# Fitting an antibody to the loops of a bacterial cytoplasmic protein

A surface that mixes carboxylates, aromatic rings and exposed backbone poses a chemical problem: a binder must cover the nonpolar parts while compensating polar groups for the water they lose. The target here, a bacterial cytoplasmic protein, presented such a surface to an antibody Fv. All structures and binding outcomes came from evaluating computer-modelled interfaces, and none was measured.

Target sequence: MPTQPLDPLTAREHTSRHRDALEASALCGCFYCLTTFPPTEIQEWWDDETTAVCPHCGVDAIIGDSVVALTPEFLKAMQAYWFQD

Starting antibody: VH: EVQLQESGPSLVKPSQTLSLTCSVTGDLVSRRGWSWIRKFPGNKLEYMGYIINIGKKYYHPSLKSRISITRDTSKNQYYLQLNSVTTEDTATYYCARLYLPYWGQGTSVTVSS VL: DIVLTQSPATLSVTPGDSVSLSCRASQSVKELLHWYQQKSHESPRLLIKYASTSFSGIPSRFSGSGSGTDFTLSINSVETEDFGMYFCQQNRGKIWTFGGGTKLEIK

Modelled complex:
């Protein structure tokens, strides 16, 4: 697992068209609803089957732990940056 | 494929309660957020409110005193209740999965004596 | 409320023309601005998400640009199936809002 942090803007490139990265992850996180789950829970894909939709809230706001240290603090920072919650 | 279908009355008298049902196929109501949106004459769209996957609800402040959104996961449906309607509530009502692409076909509701 | 102002209200064009539709937000929505098309008697269809990302299956003649408060939907070489209403929508604020729409009609 990578341990280096990403700032929320830089992390954006890993939040769409990212199926390979998600499938390489042990854990994925949604930065809209702040849930975490294994990539096998993802049932819906957009953008020619390359962008994940959150299985818990339905927002395309997923990032996998193959590209970022997936901590509660990181997910909250992403949520605040993108969604003002 | 996710599909949403609105059902309910097309005519409601002023001061009555408008009740609409959204029937969902291809997805589970318990696993997503769901919204009600309406389009007024003149093509103005308004998000009325939504319920998220854990059951928490959010309502437009102008409607907060008279709106209720609920769900029944065993029937795979969710509902809109709008109390004390006036002619200004005449609109086409849509159910939509929260966040982006899946909308019902819409149902036209007229509030008139 | 974040107010979205769309202009022009109506665009009359001939098929083959290229057009730009404007959406201006009363305060920054960053990139949380989406574009929908709605034809008569149909539900809205998502075209562009997050200001500039085309949704699955949308023809390449549609593109979006902008960030913050000023956003543009461009249609390169309008086709007859493109006539209808176009709405922008934001979900940055707690109250999610739509623009007033632009009607694209045949000249």
């Amino acid at each position: 697992m990578p341990t280096q942090p990403l700032d929320p803007l830089t992390a954006r490139e890993h939040t769409s068209r990212h199926r390979d990265a998600l499938e390489a992850s042990a854990l994925c996180g949604c930065f809209y609803c702040l849930t975490t789950f294994p990539p096998t829970e993802i049932q819906e894909w957009w953008d020619d089957e390359t962008t994940a939709v959150c299985p818990h809230c339905g927002v395309d706001a997923i990032i996998g732990d193959s590209v970022v240290a997936l901590t509660p603090e990181f997910l909250k920072a992403m949520q605040a940056y993108w969604f003002q919650d | 494929e996710v599909q949403l279908q609105e059902s309910g009355p097309s005519l409601v008298k002023p001061s009555q309660t408008l009740s609409l049902t959204c029937s969902v196929t291809g997805d589970l109501v318990s696993r997503r957020g769901w919204s009600w949106i309406r389009k007024f004459p003149g093509n103005k769209l308004e998000y009325m409110g939504y319920i998220i996957n854990i059951g928490k609800k959010y309502y437009h402040p102008s409607l907060k005193s008279r709106i209720s959104i609920t769900r029944d996961t065993s029937k795979n449906q969710y509902y809109l209740q709008l109390n004390s309607v006036t002619t200004e509530d005449t609109a086409t009502y849509y159910c939509a999965r929260l966040y982006l692409p899946y909308w019902g076909q819409g149902t036209s509701v007229t509030v008139s004596s | 409320d974040i107010v979205l102002t769309q202009s022009p209200a109506t665009l009359s064009v001939t098929p083959g023309d290229s057009v730009s539709l404007s959406c201006r937000a009363s305060q920054s929505v960053k990139e949380l601005l989406h574009w929908y098309q709605q034809k008569s008697h149909e539900s809205p269809r998502l075209l562009i998400k997050y200001a500039s990302t085309s949704f699955s299956g949308i023809p390449s003649r549609f593109s979006g640009s902008g960030s913050g408060t000023d956003f543009t939907l461009s249609i390169n070489s309008v086709e007859t199936e493109d006539f209808g209403m176009y709405f922008c929508q934001q979900n940055r604020g707690k109250i999610w809002t739509f623009g007033g729409g632009t009607k694209l009609e045949i000249k």

Antibody residues are marked HC (heavy chain) or LC (light chain), and all others belong to the target. Numbering is sequential along each chain.

## The acidic loops and aromatic helix

The first mutant combined HC R32M, HC L100I and LC K49N. HC Arg32 had hydrogen-bonded to the Pro55 backbone, HC Leu100 had rested on Trp46, and LC Lys49 had formed salt bridges with Asp47 and Asp60. The predicted verdict was reduced binding, so the starting design stayed. No reliable pose emerged. Removing positive charges from an acidic site was a plausible cause.

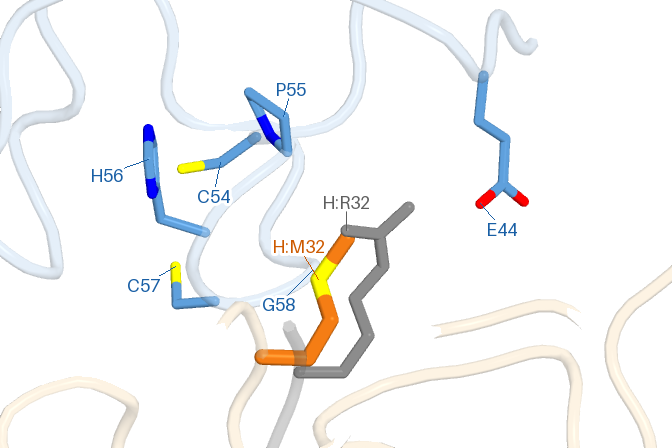
HC R32M is shown near Glu44 and Pro55, with the old side chain gray, the new one orange and target residues blue. The close-ups each come from a single predicted structure, whose polar contacts are dashed; a bond that most other predictions lack is treated as absent in the text.

HC P101I, LC K30W and LC Y50R replaced residues that had, respectively, touched Trp46, hydrogen-bonded to the Tyr81 backbone and hydrogen-bonded to Asp60. What they produced was weaker predicted binding. The modelled complex was too uncertain to show why.

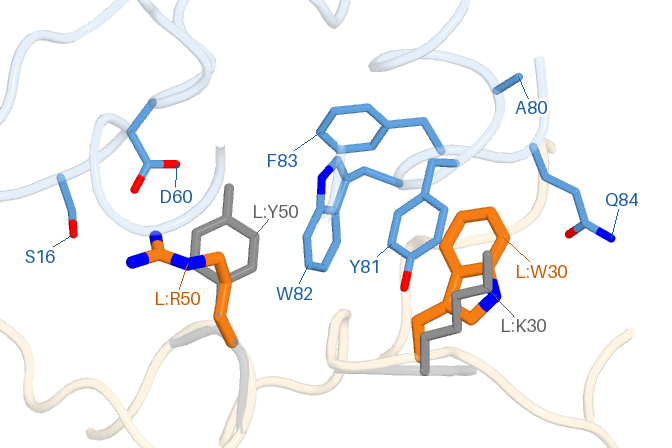
LC Y50R and LC K30W are laid onto the earlier pose near Asp60, Tyr81 and Trp82.

Next came HC G33E, HC P101V and LC E31F. The glycine had grazed Cys57, the proline had touched Trp46, and the glutamate had paired with Arg12 while lying against Trp82. The mutations rendered the antibody about as sticky as before in the prediction, and were not kept. HC Glu33 hydrogen-bonded to target Tyr32, HC Val101 still met Trp46, and LC Phe31 lay against Arg12 and Trp82. New contacts may have offset the lost salt bridge.

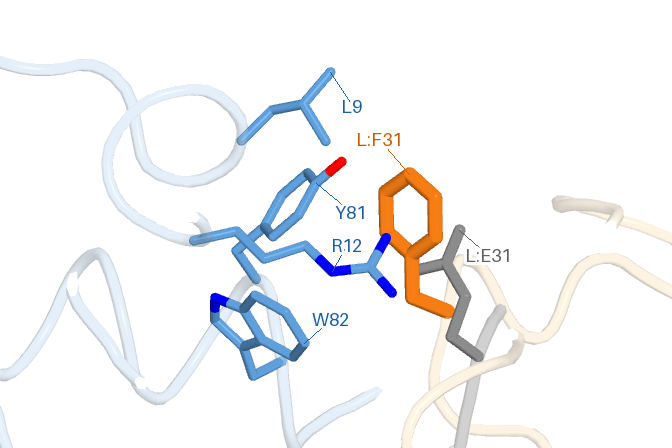
LC E31F is shown with Arg12 and Trp82.

LC K30L alone replaced the lysine that had bonded to the Tyr81 backbone. The calculation suggested a less potent binder than the best design so far, with no dependable pose. A leucine side chain cannot donate a hydrogen bond, which may explain the loss.

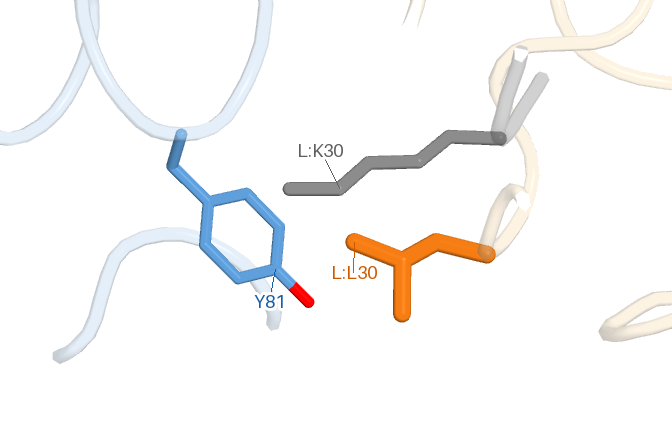
LC K30L is shown with Tyr81.

## The His56 loop and the C-terminal tail

HC N53S shortened a residue that had touched His56 and hydrogen-bonded to its backbone. In this mutant the predicted interaction was strengthened, making it the best design so far. HC Ser53 bonded to both the backbone and side chain of His56, while HC Gly33 and HC Ile52 engaged Cys57. Some contacts elsewhere lapsed, including the bond from LC Lys30 to Tyr81. The smaller side chain probably let the two backbones approach more closely.

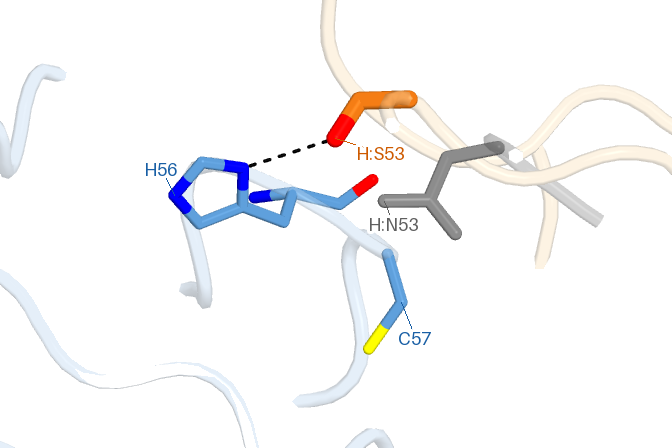
HC N53S is shown with His56 and Cys57.

LC R92N replaced an arginine that now lay along Trp82, Phe83 and Gln84 and bonded to the backbones of Tyr81 and Gln84. The computed verdict was reduced binding. No convincing pose was found, but asparagine was perhaps too short to span this stretch.

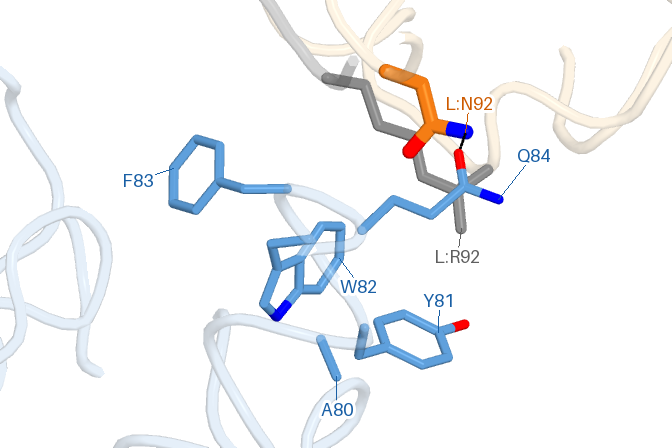
LC R92N is shown with the segment from Ala80 to Gln84.

HC S53K, LC N91G and LC R92Y changed the serine at His56, an asparagine that had brushed Phe83, Val59 and target Tyr32, and the arginine along the tail. They produced far weaker predicted binding and no trustworthy pose. Disturbing two hydrogen-bonding sites together may have been responsible.

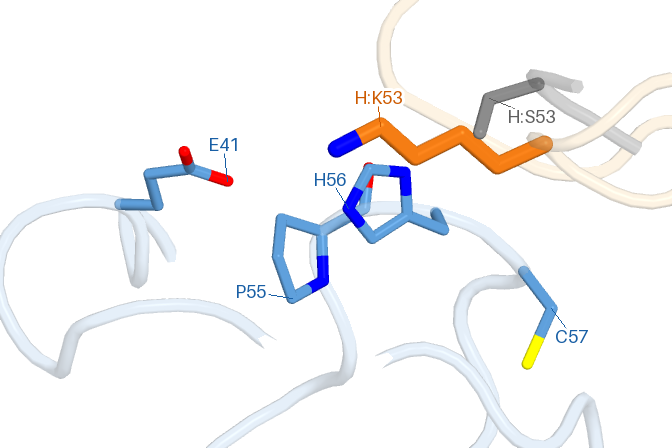
HC S53K is laid onto the earlier pose near Pro55, His56 and Cys57.

LC R92K kept a positive charge where the arginine had run from Tyr81 to Gln84. It rendered the modelled antibody less sticky toward the target. The lysine held only a hydrogen bond to the Gln84 backbone, and HC Gly33 lost its bond to Cys57, although LC Lys30 regained Tyr81. Charge alone seemed insufficient, as arginine's flat guanidinium group also offers a packing surface and more widely spread donors.

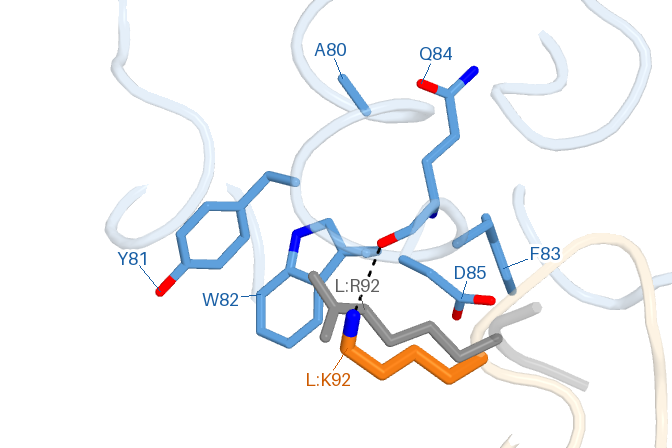
LC R92K is shown with the segment from Ala80 to Asp85.

## Around Pro55 and Trp46

HC R32Y replaced an arginine that by now had a salt bridge to Glu44 and a backbone hydrogen bond with Pro55. Modelling indicated a far more potent binder, which became the best design so far. HC Tyr32 kept the backbone bond and spread over Val53, Cys54, Pro55 and Gly58, while HC Leu100 gained contact with Trp46. A broad, rigid ring apparently gained more from covering this loop than the salt bridge had provided.

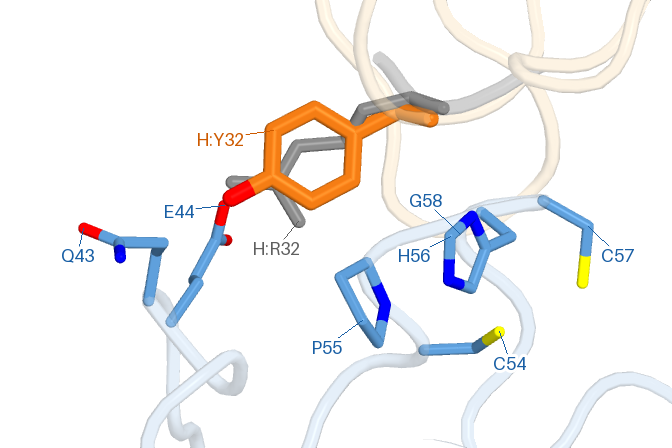
HC R32Y is shown with Glu44 and the loop from Cys54 to Gly58.

HC R97N, LC F55M and LC G93L altered residues that had, respectively, paired with Glu44, rested on Trp46 and grazed Gln84. In this mutant the computed interaction was greatly weakened, with no settled pose. Loss of the remaining salt bridge to Glu44 was a possible cause, though it was not tested alone.

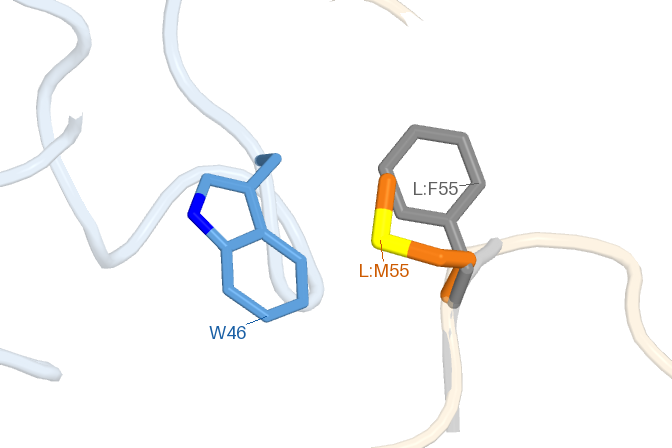
LC F55M is laid onto the earlier pose beside Trp46.

HC Y99P came with LC N91T and LC G93K. The tyrosine had covered Gly58, Val59 and Asp60 and hydrogen-bonded to Asp60, whereas the LC residues had scarcely reached Phe83 and Gln84. The predicted verdict was improved binding, and all three were carried forward. HC Pro99 still met Gly58 and Val59, LC Thr91 remained peripheral, and LC Lys93 lay against Gln84. Nearby, HC Leu98 reached Cys57, HC Tyr102 bonded to Glu44, and HC Pro101 replaced HC Leu100 against Trp46. Both the resettled loop and the added tail contact could have helped.

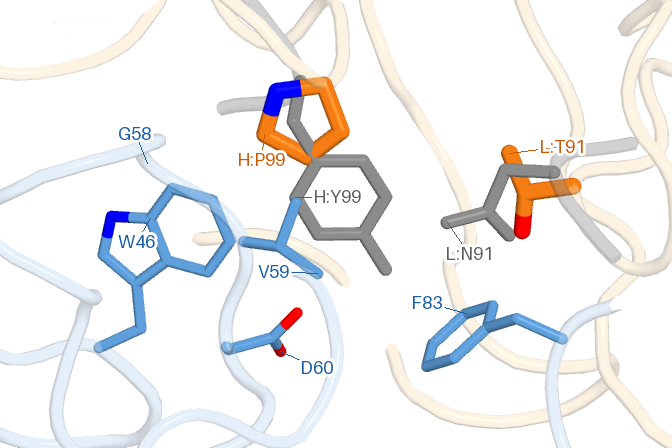
HC Y99P and LC N91T are shown with Gly58, Val59, Asp60 and Phe83.

## Trp46, the aspartates and Arg12

LC K49F replaced the framework lysine that had lain against Trp46 and bridged Asp47 and Asp60. What it produced was far weaker predicted binding. Phenylalanine kept the Trp46 contact but formed neither salt bridge, and LC Arg92 lost its bonds to Tyr81 and Trp82. The aspartates probably needed a positive partner.

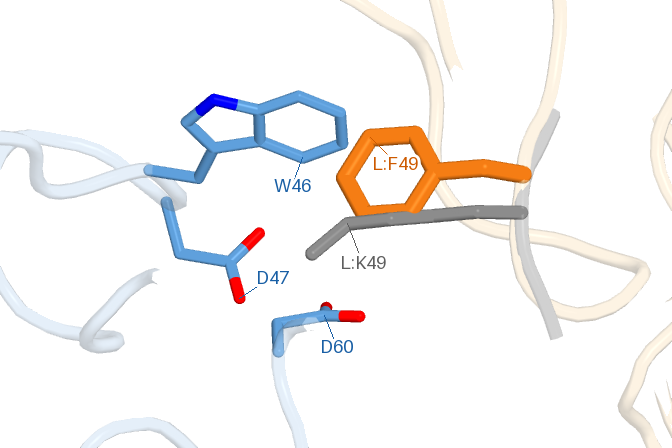
LC K49F is shown with Trp46, Asp47 and Asp60.

HC Y58L, HC P101A and LC E31D changed a tyrosine without lasting target contact, the proline on Trp46, and the glutamate touching Arg12 and Trp82. Together they rendered the antibody stickier in the prediction, giving a new best design so far. HC Leu58 made no persistent contact, HC Ala101 still met Trp46, and LC Asp31 kept the Arg12 salt bridge while LC Leu32 took over at Trp82. HC Tyr102 gained packing and a hydrogen bond with Trp46, perhaps because alanine left room, although no mutation could be credited separately.

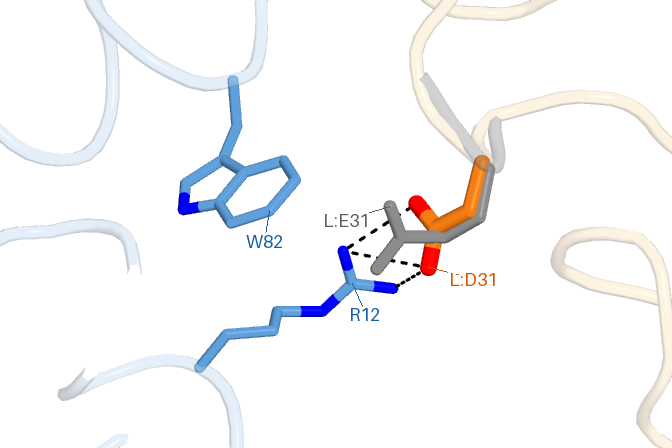
LC E31D is shown with Arg12 and Trp82.

HC A101L, LC D31E and LC Y50Q replaced the alanine on Trp46, the aspartate paired with Arg12, and the tyrosine bonded to Asp60. The mutant was expected to be less potent than the best design so far. HC Leu101 met Trp46 and LC Glu31 met Arg12 and Trp82, but LC Gln50 hardly reached Asp60 and HC Tyr102 left Trp46. Crowding by leucine or the lost Asp60 bond could have accounted for the decline.

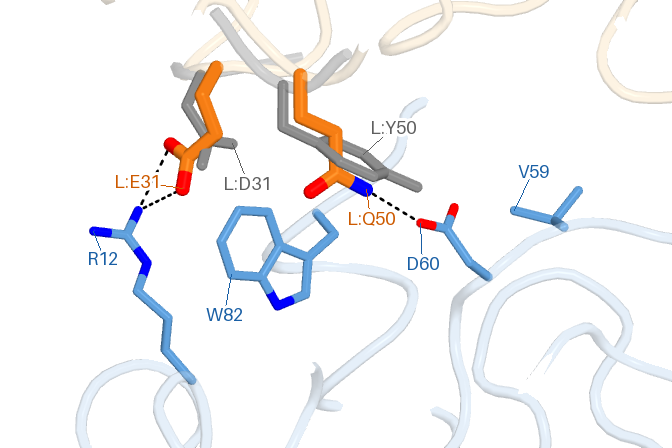
LC D31E and LC Y50Q are shown with Arg12, Asp60 and Trp82.

LC F55M alone exchanged a ring resting on Trp46 for a flexible thioether. In this mutant the predicted interaction was roughly preserved, and the mutation was not kept. Methionine also lay against Trp46, suggesting that either nonpolar side chain served, and that the earlier loss involving LC F55M owed more to its companion mutations.

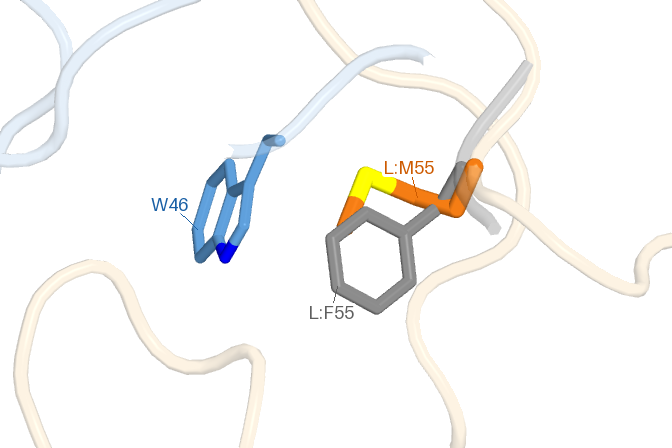
LC F55M is shown with Trp46.

## The whole interface

The best design overall carried HC R32Y, N53S, Y58L, Y99P and P101A, with LC E31D, N91T and G93K. It was predicted to bind far better than the starting antibody, through a confidently modelled interface.

Final antibody: VH: EVQLQESGPSLVKPSQTLSLTCSVTGDLVSRYGWSWIRKFPGNKLEYMGYIISIGKKLYHPSLKSRISITRDTSKNQYYLQLNSVTTEDTATYYCARLPLAYWGQGTSVTVSS VL: DIVLTQSPATLSVTPGDSVSLSCRASQSVKDLLHWYQQKSHESPRLLIKYASTSFSGIPSRFSGSGSGTDFTLSINSVETEDFGMYFCQQTRKKIWTFGGGTKLEIK

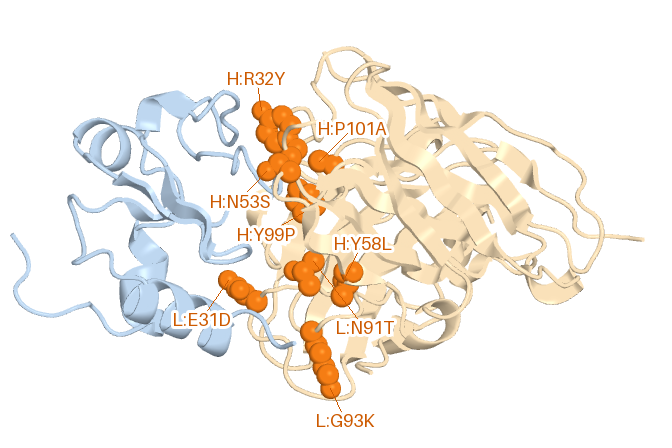
The final complex is shown with the target pale blue, the antibody pale orange and the mutated side chains as orange spheres.

The predictions favored an aromatic ring at HC 32 over the Pro55 loop and a small polar residue at HC 53 beside His56. They also favored lysine at LC 49 for Asp47 and Asp60, lysine at LC 30 near Tyr81, and arginine at LC 92 along the tail. Combined mutations gave less certain support to arginine at HC 97, proline at HC 99, a small residue at HC 101 and tyrosine at LC 50, while LC 55 accepted phenylalanine or methionine. The changes to avoid, by these predictions, were hydrophobic replacements for LC Lys30 or LC Lys49 and substitutes for LC Arg92, even one that kept its charge.